Engineer: One aspartate on a helix of the target, the ribosomal processing cysteine protease Prp from Anaerococcus, faces three arginines of our starting nanobody.

The target sequence is MIDVTLLIKKEKRLGFAIKGHANFDQHGYDIVCAAVSILSYTAVNTLDYYEIDFDFFDDENEMKVSLKNSNEKSEIILNNFEIGIKTLLTNYNEYVNLNYREV

The starting nanobody is QVQLVESGGGLVQAGGSLRLSCAASGFTGRIRSMYWYRQAPGKEREWVAAIDVRSGTTRYADSVKGRFTISRDNAKNTVYLQMNSLKPEDTAVYYCNVYALSRLRLLPAYWGQGTQVTVSA

Predicted complex (target, then binder):
């Protein structure tokens, strides 16, 4: 199970965290792991491209992206990430979960 | 291609200090974050410390917080781990790792040989 958490403050998206994505060799996760990875890294690379301030960590337990402040661009980028995860859930809800956490 | 070379390990008595270095090369993008891990004999590799090279934000495992300090030299793509107040339970092979923004996580993780740290009572 891949757990995706959106980080929310006052209804604004301030990042996301992903657990269970660290091992490409886990059976039953190949397609879902690839999809979550491309969605998450595209979001990170797009935030970086537009010079949005964020903290990024990807240790063995968790990948986490945290913004101190939101703006119009970061909301679009993180909303796109959220839509991508929801699209994945339509057919792969046995392998991926989406949660929300107030920060 | 991708190379991670750890150094600076050795034998030290409890309470002593060591400074580890890790040189990273062969990456196709900008390194965004750098990490130290360790693996004691018969145990799983565990995360120790991390640094976001752009923001400078650091994070530490609880077991090393206050004793270890991660830092970096961005010009050399090098990360350091200053280890103070060493304990016998810090004995392990220490590895570094990096995340580069242009690299997909679909590829296997790259690990070097590591550097041995041995802390005697």

Analyst: That is target Asp48, numbering each chain sequentially rather than by an antibody scheme. It pairs with binder Arg30, Arg32 and Arg54, near a target strand carrying Phe56 and Phe57. Every structure and outcome here comes from prediction, with nothing measured.

Engineer: Take D52Y in CDR2. Binder Asp52 bonds to the target's Phe56 backbone, lies against Phe57 and sits near the like-charged Asp55.

Analyst: Predicted affinity falls. The variant has no reliable placement, so contacts cannot explain why removing a likely repulsion doesn't help.

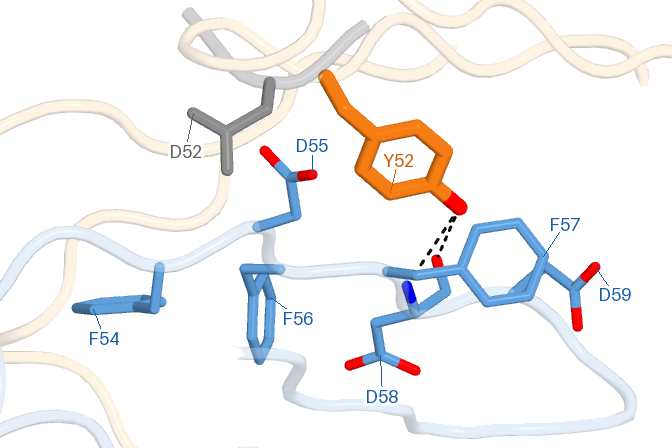
D52Y near target Asp55, Phe56 and Phe57, with the old side chain gray, the new one orange and target residues blue. The close-ups each come from a single predicted structure, whose polar contacts are dashed; a bond that most other predictions lack is treated as absent in the text.

Engineer: What about R32S, Y99H and L101F? On the target, Arg32 touches Asp48, Phe54 and Phe56; Tyr99 touches Tyr41 and Phe56; Leu101 touches Asn45 and Asp48.

Analyst: A predicted loss, with uncertain docking. Giving up the Arg32 salt bridge may matter, but no substitution is isolated.

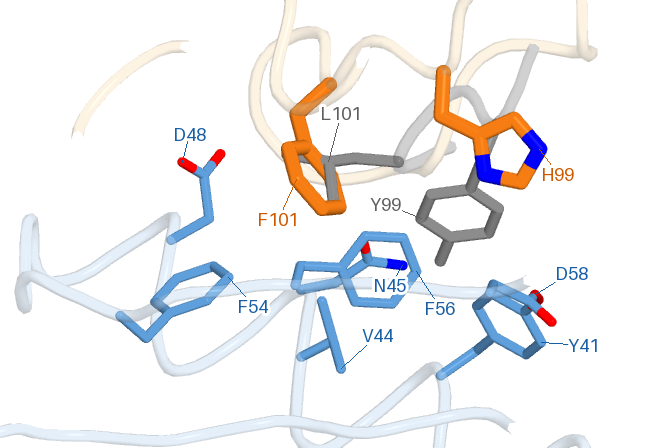
L101F and Y99H near target Tyr41, Asp48 and Phe56.

Engineer: And R30N, R59Q and P108N? Arg30 pairs with target Asp48, Arg59 rests on target Phe57, and Pro108 has no lasting contact.

Analyst: This is a poorer predicted binder, without a clear pose. Removing two positive charges may suit this acidic surface badly.

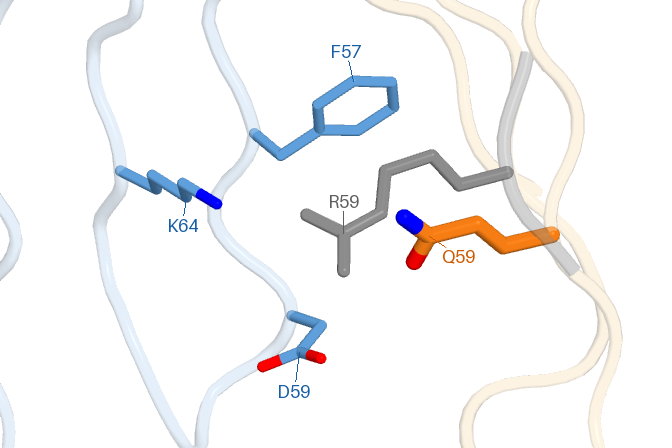
R59Q near target Phe57, Asp59 and Lys64.

Engineer: Consider Y99H with L106I in CDR3, where Tyr99 meets target Tyr41 and Phe56, and Leu106 meets target Ala34.

Analyst: Predicted affinity rises, and this becomes the baseline. His99 contacts target Phe56 and Asp58, while Ile106 finds no consistent partner. Binder Leu101 now reaches Val44 and Phe56, though Trp47 leaves Asp59. The smaller histidine may let the loop settle closer, but either substitution could be responsible.

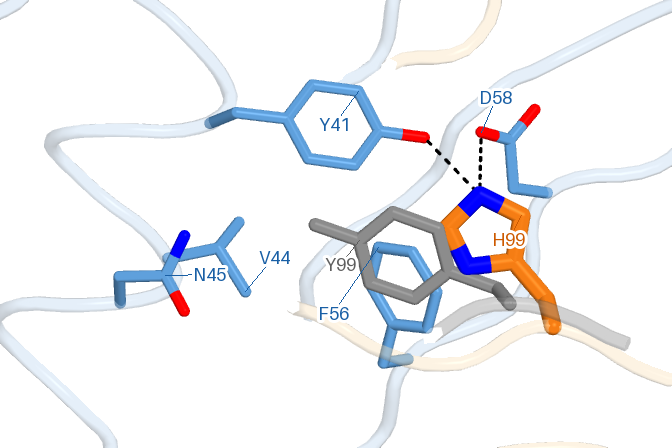
Y99H near target Tyr41, Phe56 and Asp58.

Engineer: Now Y35L, L101F and L104G. Tyr35 bonds to the target's Asp58 backbone and touches Asp59. Leu101 contacts target Val44, Asn45, Asp48 and Phe56, and Leu104 rests on target Tyr41.

Analyst: A predicted gain, so all three join the baseline. The nanobody shifts: Leu35 and Trp47 meet target Phe57, Phe101 covers Val44, Asp48, Phe54 and Phe56, and the Gly104 backbone bonds to Asp48. Binder Ser33 takes over the Phe56 backbone bond from Asp52. Better burial of the target's aromatic rings plausibly helps, though the credit cannot be divided.

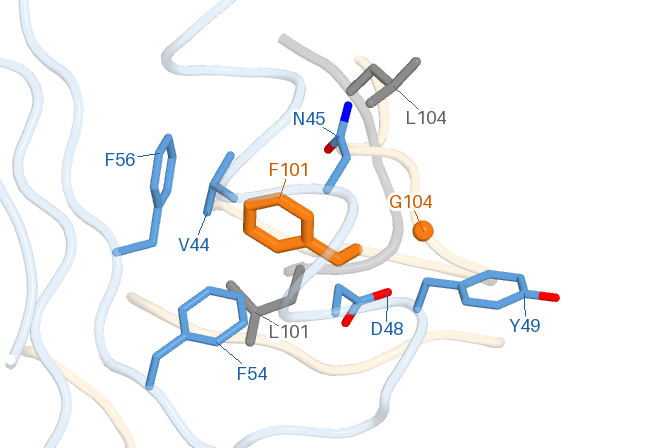
L101F and L104G near target Val44, Asp48, Phe54 and Phe56, with the old binder laid onto the new pose.

Engineer: What does G104L do alone, at the glycine whose backbone bonds to target Asp48?

Analyst: It is predicted to weaken binding sharply, leaving no dependable pose. Leucine fitted the earlier arrangement, but the shifted loop may lack room for it or need a backbone shape that favors glycine.

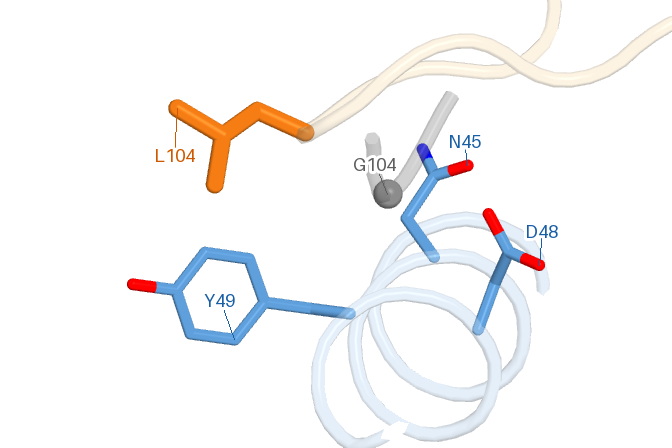
G104L near target Asn45, Asp48 and Tyr49.

Engineer: How about R54S, S102A and G104E? Arg54 now pairs with target Asp55 and touches Asp53, Phe54 and Lys68. Ser102 grazes target Asp48, and Gly104 bonds to it.

Analyst: A large predicted loss, with the complex unresolved. Dropping a salt bridge and putting glutamate near Asp48 could each contribute.

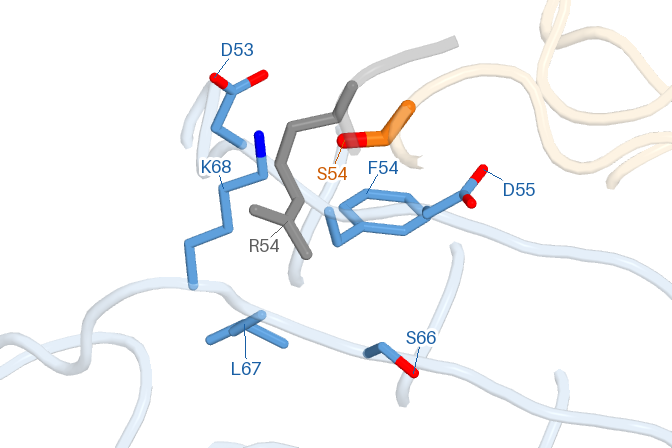
R54S near target Asp53, Phe54, Asp55 and Lys68.

Engineer: Take R30K and S33V in CDR1. Arg30 binds both side chain and backbone of target Asp48, and Ser33 bonds to the target's Phe56 backbone.

Analyst: Predicted affinity falls steeply, and placement is uncertain. Lysine keeps the charge but offers fewer hydrogen bonding options, and valine lacks a hydroxyl; either may matter.

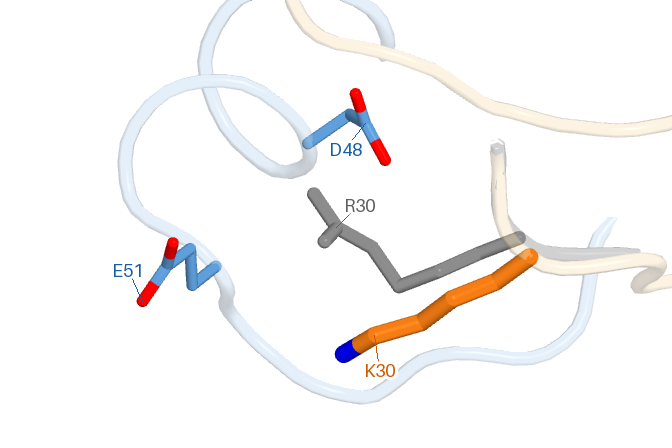
R30K near target Asp48 and Glu51, with the variant laid onto the earlier pose.

Engineer: And R32A, G104L and R105G? Arg32 bridges target Asp48 and Asp53 and bonds to the Ile52 and Phe54 backbones. Gly104 bonds to Asp48, while Arg105 only brushes Asn45 and Asp48.

Analyst: It is a much poorer predicted binder, with no settled pose. G104L alone does similar damage, so this says little about the arginines.

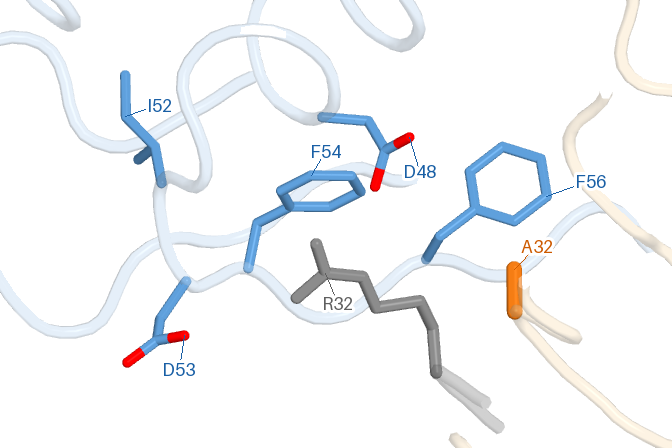
R32A near target Asp48, Ile52, Asp53 and Phe54.

Engineer: What about L35R, where the leucine lies against target Phe57?

Analyst: That is predicted to bind far more weakly. Arg35 bonds to the target's Asp58 backbone but gives up Phe57, and binder Arg54 loses Phe54. Nonpolar packing seems worth more here than a hydrogen bond.

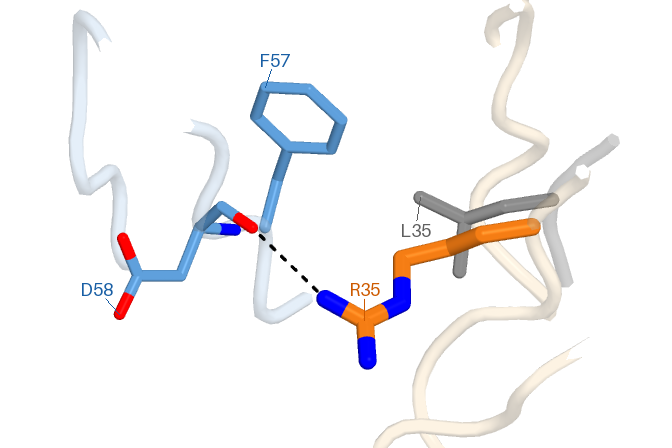
L35R near target Phe57 and Asp58.

Engineer: Consider S102T with G104A. Ser102 skims target Asp48, and the Gly104 backbone bonds to it.

Analyst: The predicted loss is large, and the docking is unreliable. Even a methyl group at 104 may be too much, although threonine could share the blame.

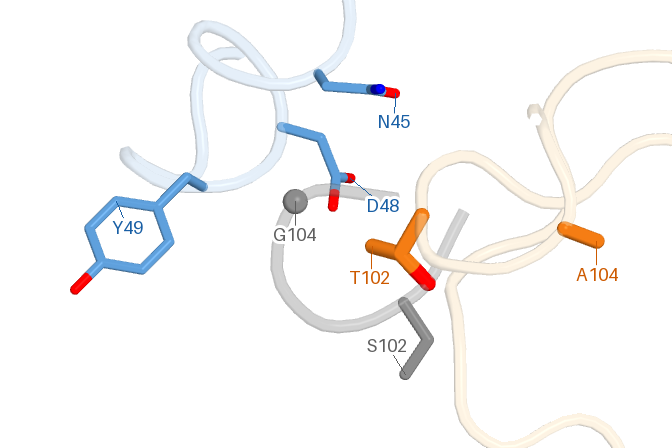
G104A and S102T near target Asn45, Asp48 and Tyr49, with the variant laid onto the earlier pose.

Engineer: And R32P, at the arginine linking target Asp48, Ile52, Asp53 and Phe54?

Analyst: Predicted affinity drops sharply, with no trustworthy pose. Proline can supply neither the salt bridges nor the hydrogen bonds, and it may also distort CDR1.

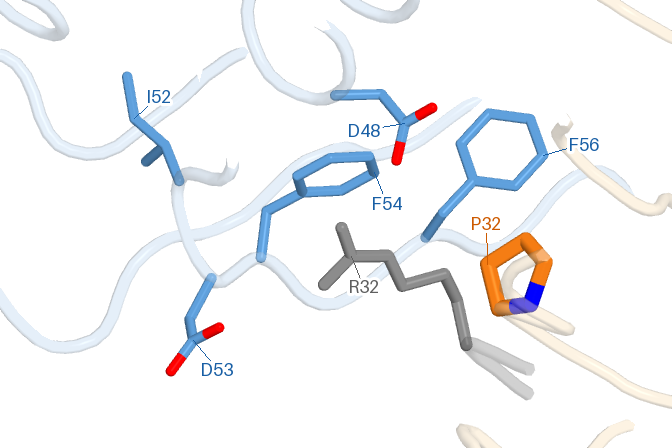
R32P near target Asp48, Ile52, Asp53 and Phe54.

Engineer: Now A50P, F101Q and R105S. Ala50 touches target Phe57; Phe101 covers target Val44, Asp48, Phe54 and Phe56; Arg105 hardly reaches Asn45 and Asp48.

Analyst: A large predicted loss, and no clear placement. Glutamine probably suits that largely nonpolar patch poorly, while proline could disrupt the binder's strand.

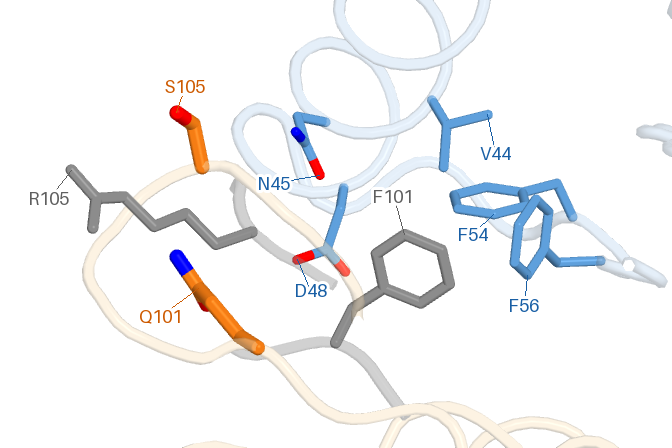
F101Q and R105S near target Val44, Asp48, Phe54 and Phe56.

Engineer: How does R59T fare? Arg59 lies on target Phe57, close to the like-charged Lys64.

Analyst: It is predicted to bind more weakly. Thr59 still touches Phe57, but binder Arg54 loses packing against Asp55 and Lys68, and Ser55 loses a backbone bond to Asp55. The long arginine may help position CDR2.

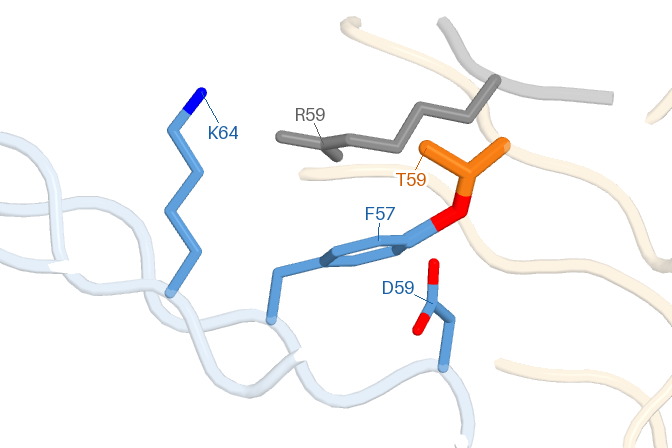
R59T near target Phe57, Asp59 and Lys64.

Engineer: What about R30Y with S33V, where Arg30 holds target Asp48 and Ser33 bonds to the target's Phe56 backbone?

Analyst: Predicted affinity falls a long way, leaving the pose undefined. Both variants with Val33 suffer, which casts suspicion on it, but both also remove Arg30.

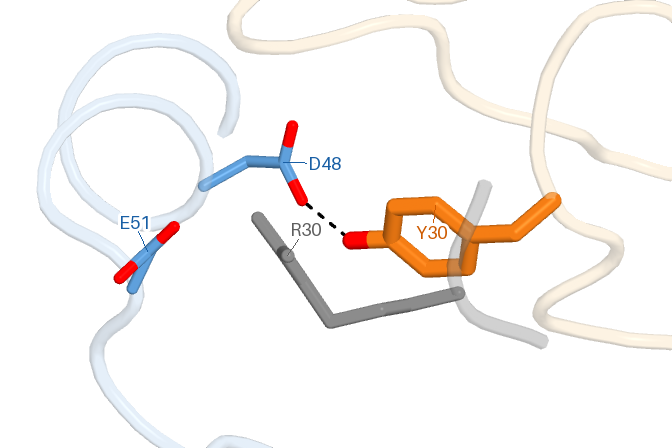
R30Y near target Asp48 and Glu51.

Engineer: Take D52F. Asp52 now sits against target Asp55, acid beside acid.

Analyst: It is predicted to bind much more tightly and becomes the baseline. Phe52 spans target Asp55, Phe56 and Phe57. Binder Arg54 gains a salt bridge to Asp53, and Arg59 one to Glu62, though Arg30 and Arg54 shed some contacts. Trading repulsion for aromatic packing likely helps. Tyrosine's earlier loss may reflect its hydroxyl or the old pose, where Asp52 still bonded to Phe56.

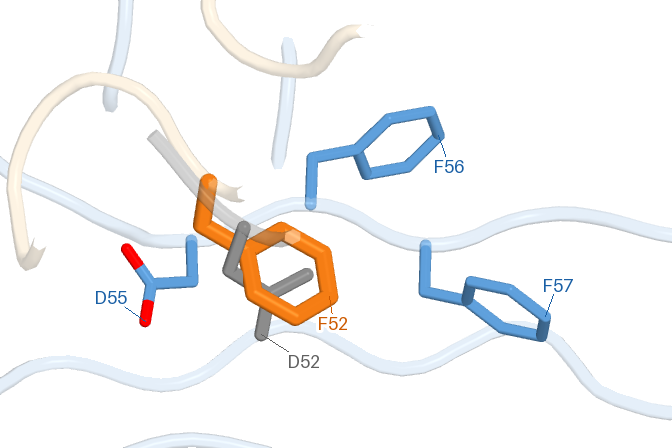
D52F near target Asp55, Phe56 and Phe57.

Engineer: And I106N? Ile106 now nestles against target Tyr41 and Phe56, with its backbone bonded to Asn45.

Analyst: That is predicted to weaken binding. Asn106 keeps Tyr41 and adds a hydrogen bond to Asn45, but both it and binder Phe52 lose Phe56. The extra polar contacts apparently don't repay the lost packing.

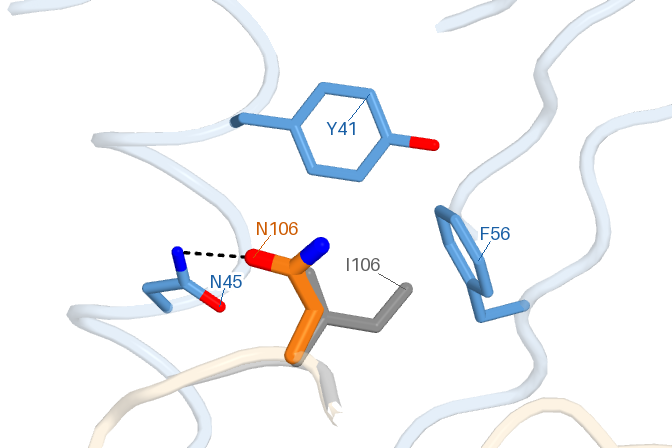
I106N near target Tyr41, Asn45 and Phe56.

Engineer: Consider H99W, G104K and I106T. His99 touches target Phe56 and bonds to the Asp58 backbone, Gly104 bonds to target Asp48, and Ile106 contacts Tyr41, Asn45 and Phe56.

Analyst: A large predicted loss, without a credible pose. Tryptophan may crowd the site and threonine may cover less of it, while every variant replacing Gly104 fares badly.

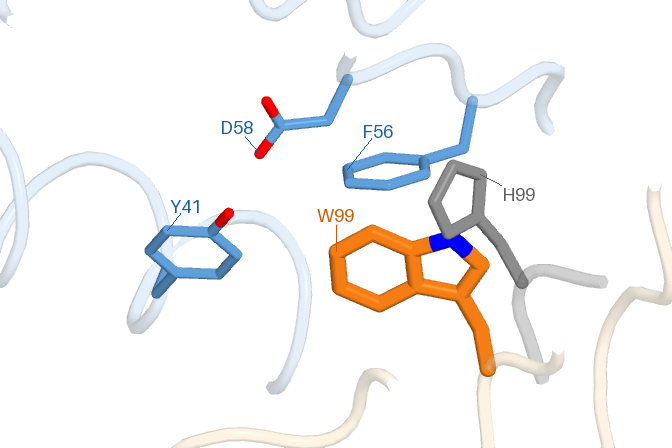
H99W near target Tyr41, Phe56 and Asp58.

Engineer: Which design comes out best overall?

Analyst: The one carrying Y35L, D52F, Y99H, L101F, L104G and L106I. It has a confidently modelled interface and is a far better predicted binder than the start.

Its sequence is QVQLVESGGGLVQAGGSLRLSCAASGFTGRIRSMLWYRQAPGKEREWVAAIFVRSGTTRYADSVKGRFTISRDNAKNTVYLQMNSLKPEDTAVYYCNVHAFSRGRILPAYWGQGTQVTVSA

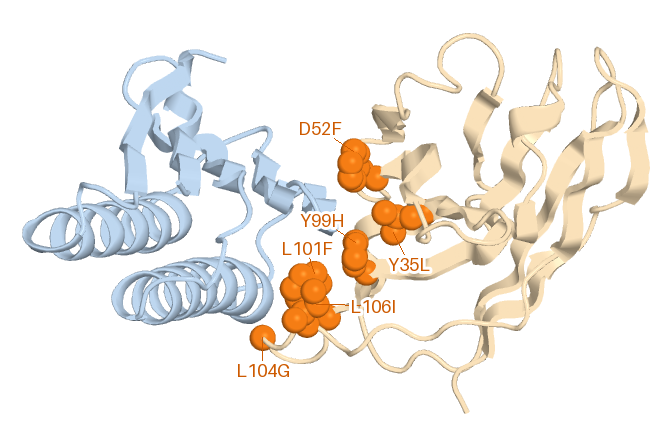
The whole final complex, with the target pale blue, the binder pale orange and side chains that differ from the start as orange spheres.

Engineer: So what does this target want from a binder?

Analyst: The predictions favor nonpolar cover for its aromatic residues. Binder Phe52, Phe101 and Ile106 surround target Phe56, helped by His99, while Leu35, Trp47, Ala50 and Phe52 meet target Phe57. Around that core they favor arginines at 30, 32, 54 and 59, facing target Asp48, Glu51, Asp53 and Glu62. Gly104 lets the backbone approach Asp48, and Ser33 bonds to the Phe56 backbone, though the case for Ser33, Arg30 and Arg54 rests on combined substitutions. In this pose, the predictions argue against an acid at 52, any side chain at 104, proline at 32, and trading nonpolar packing at 35 or 106 for a hydrogen bond.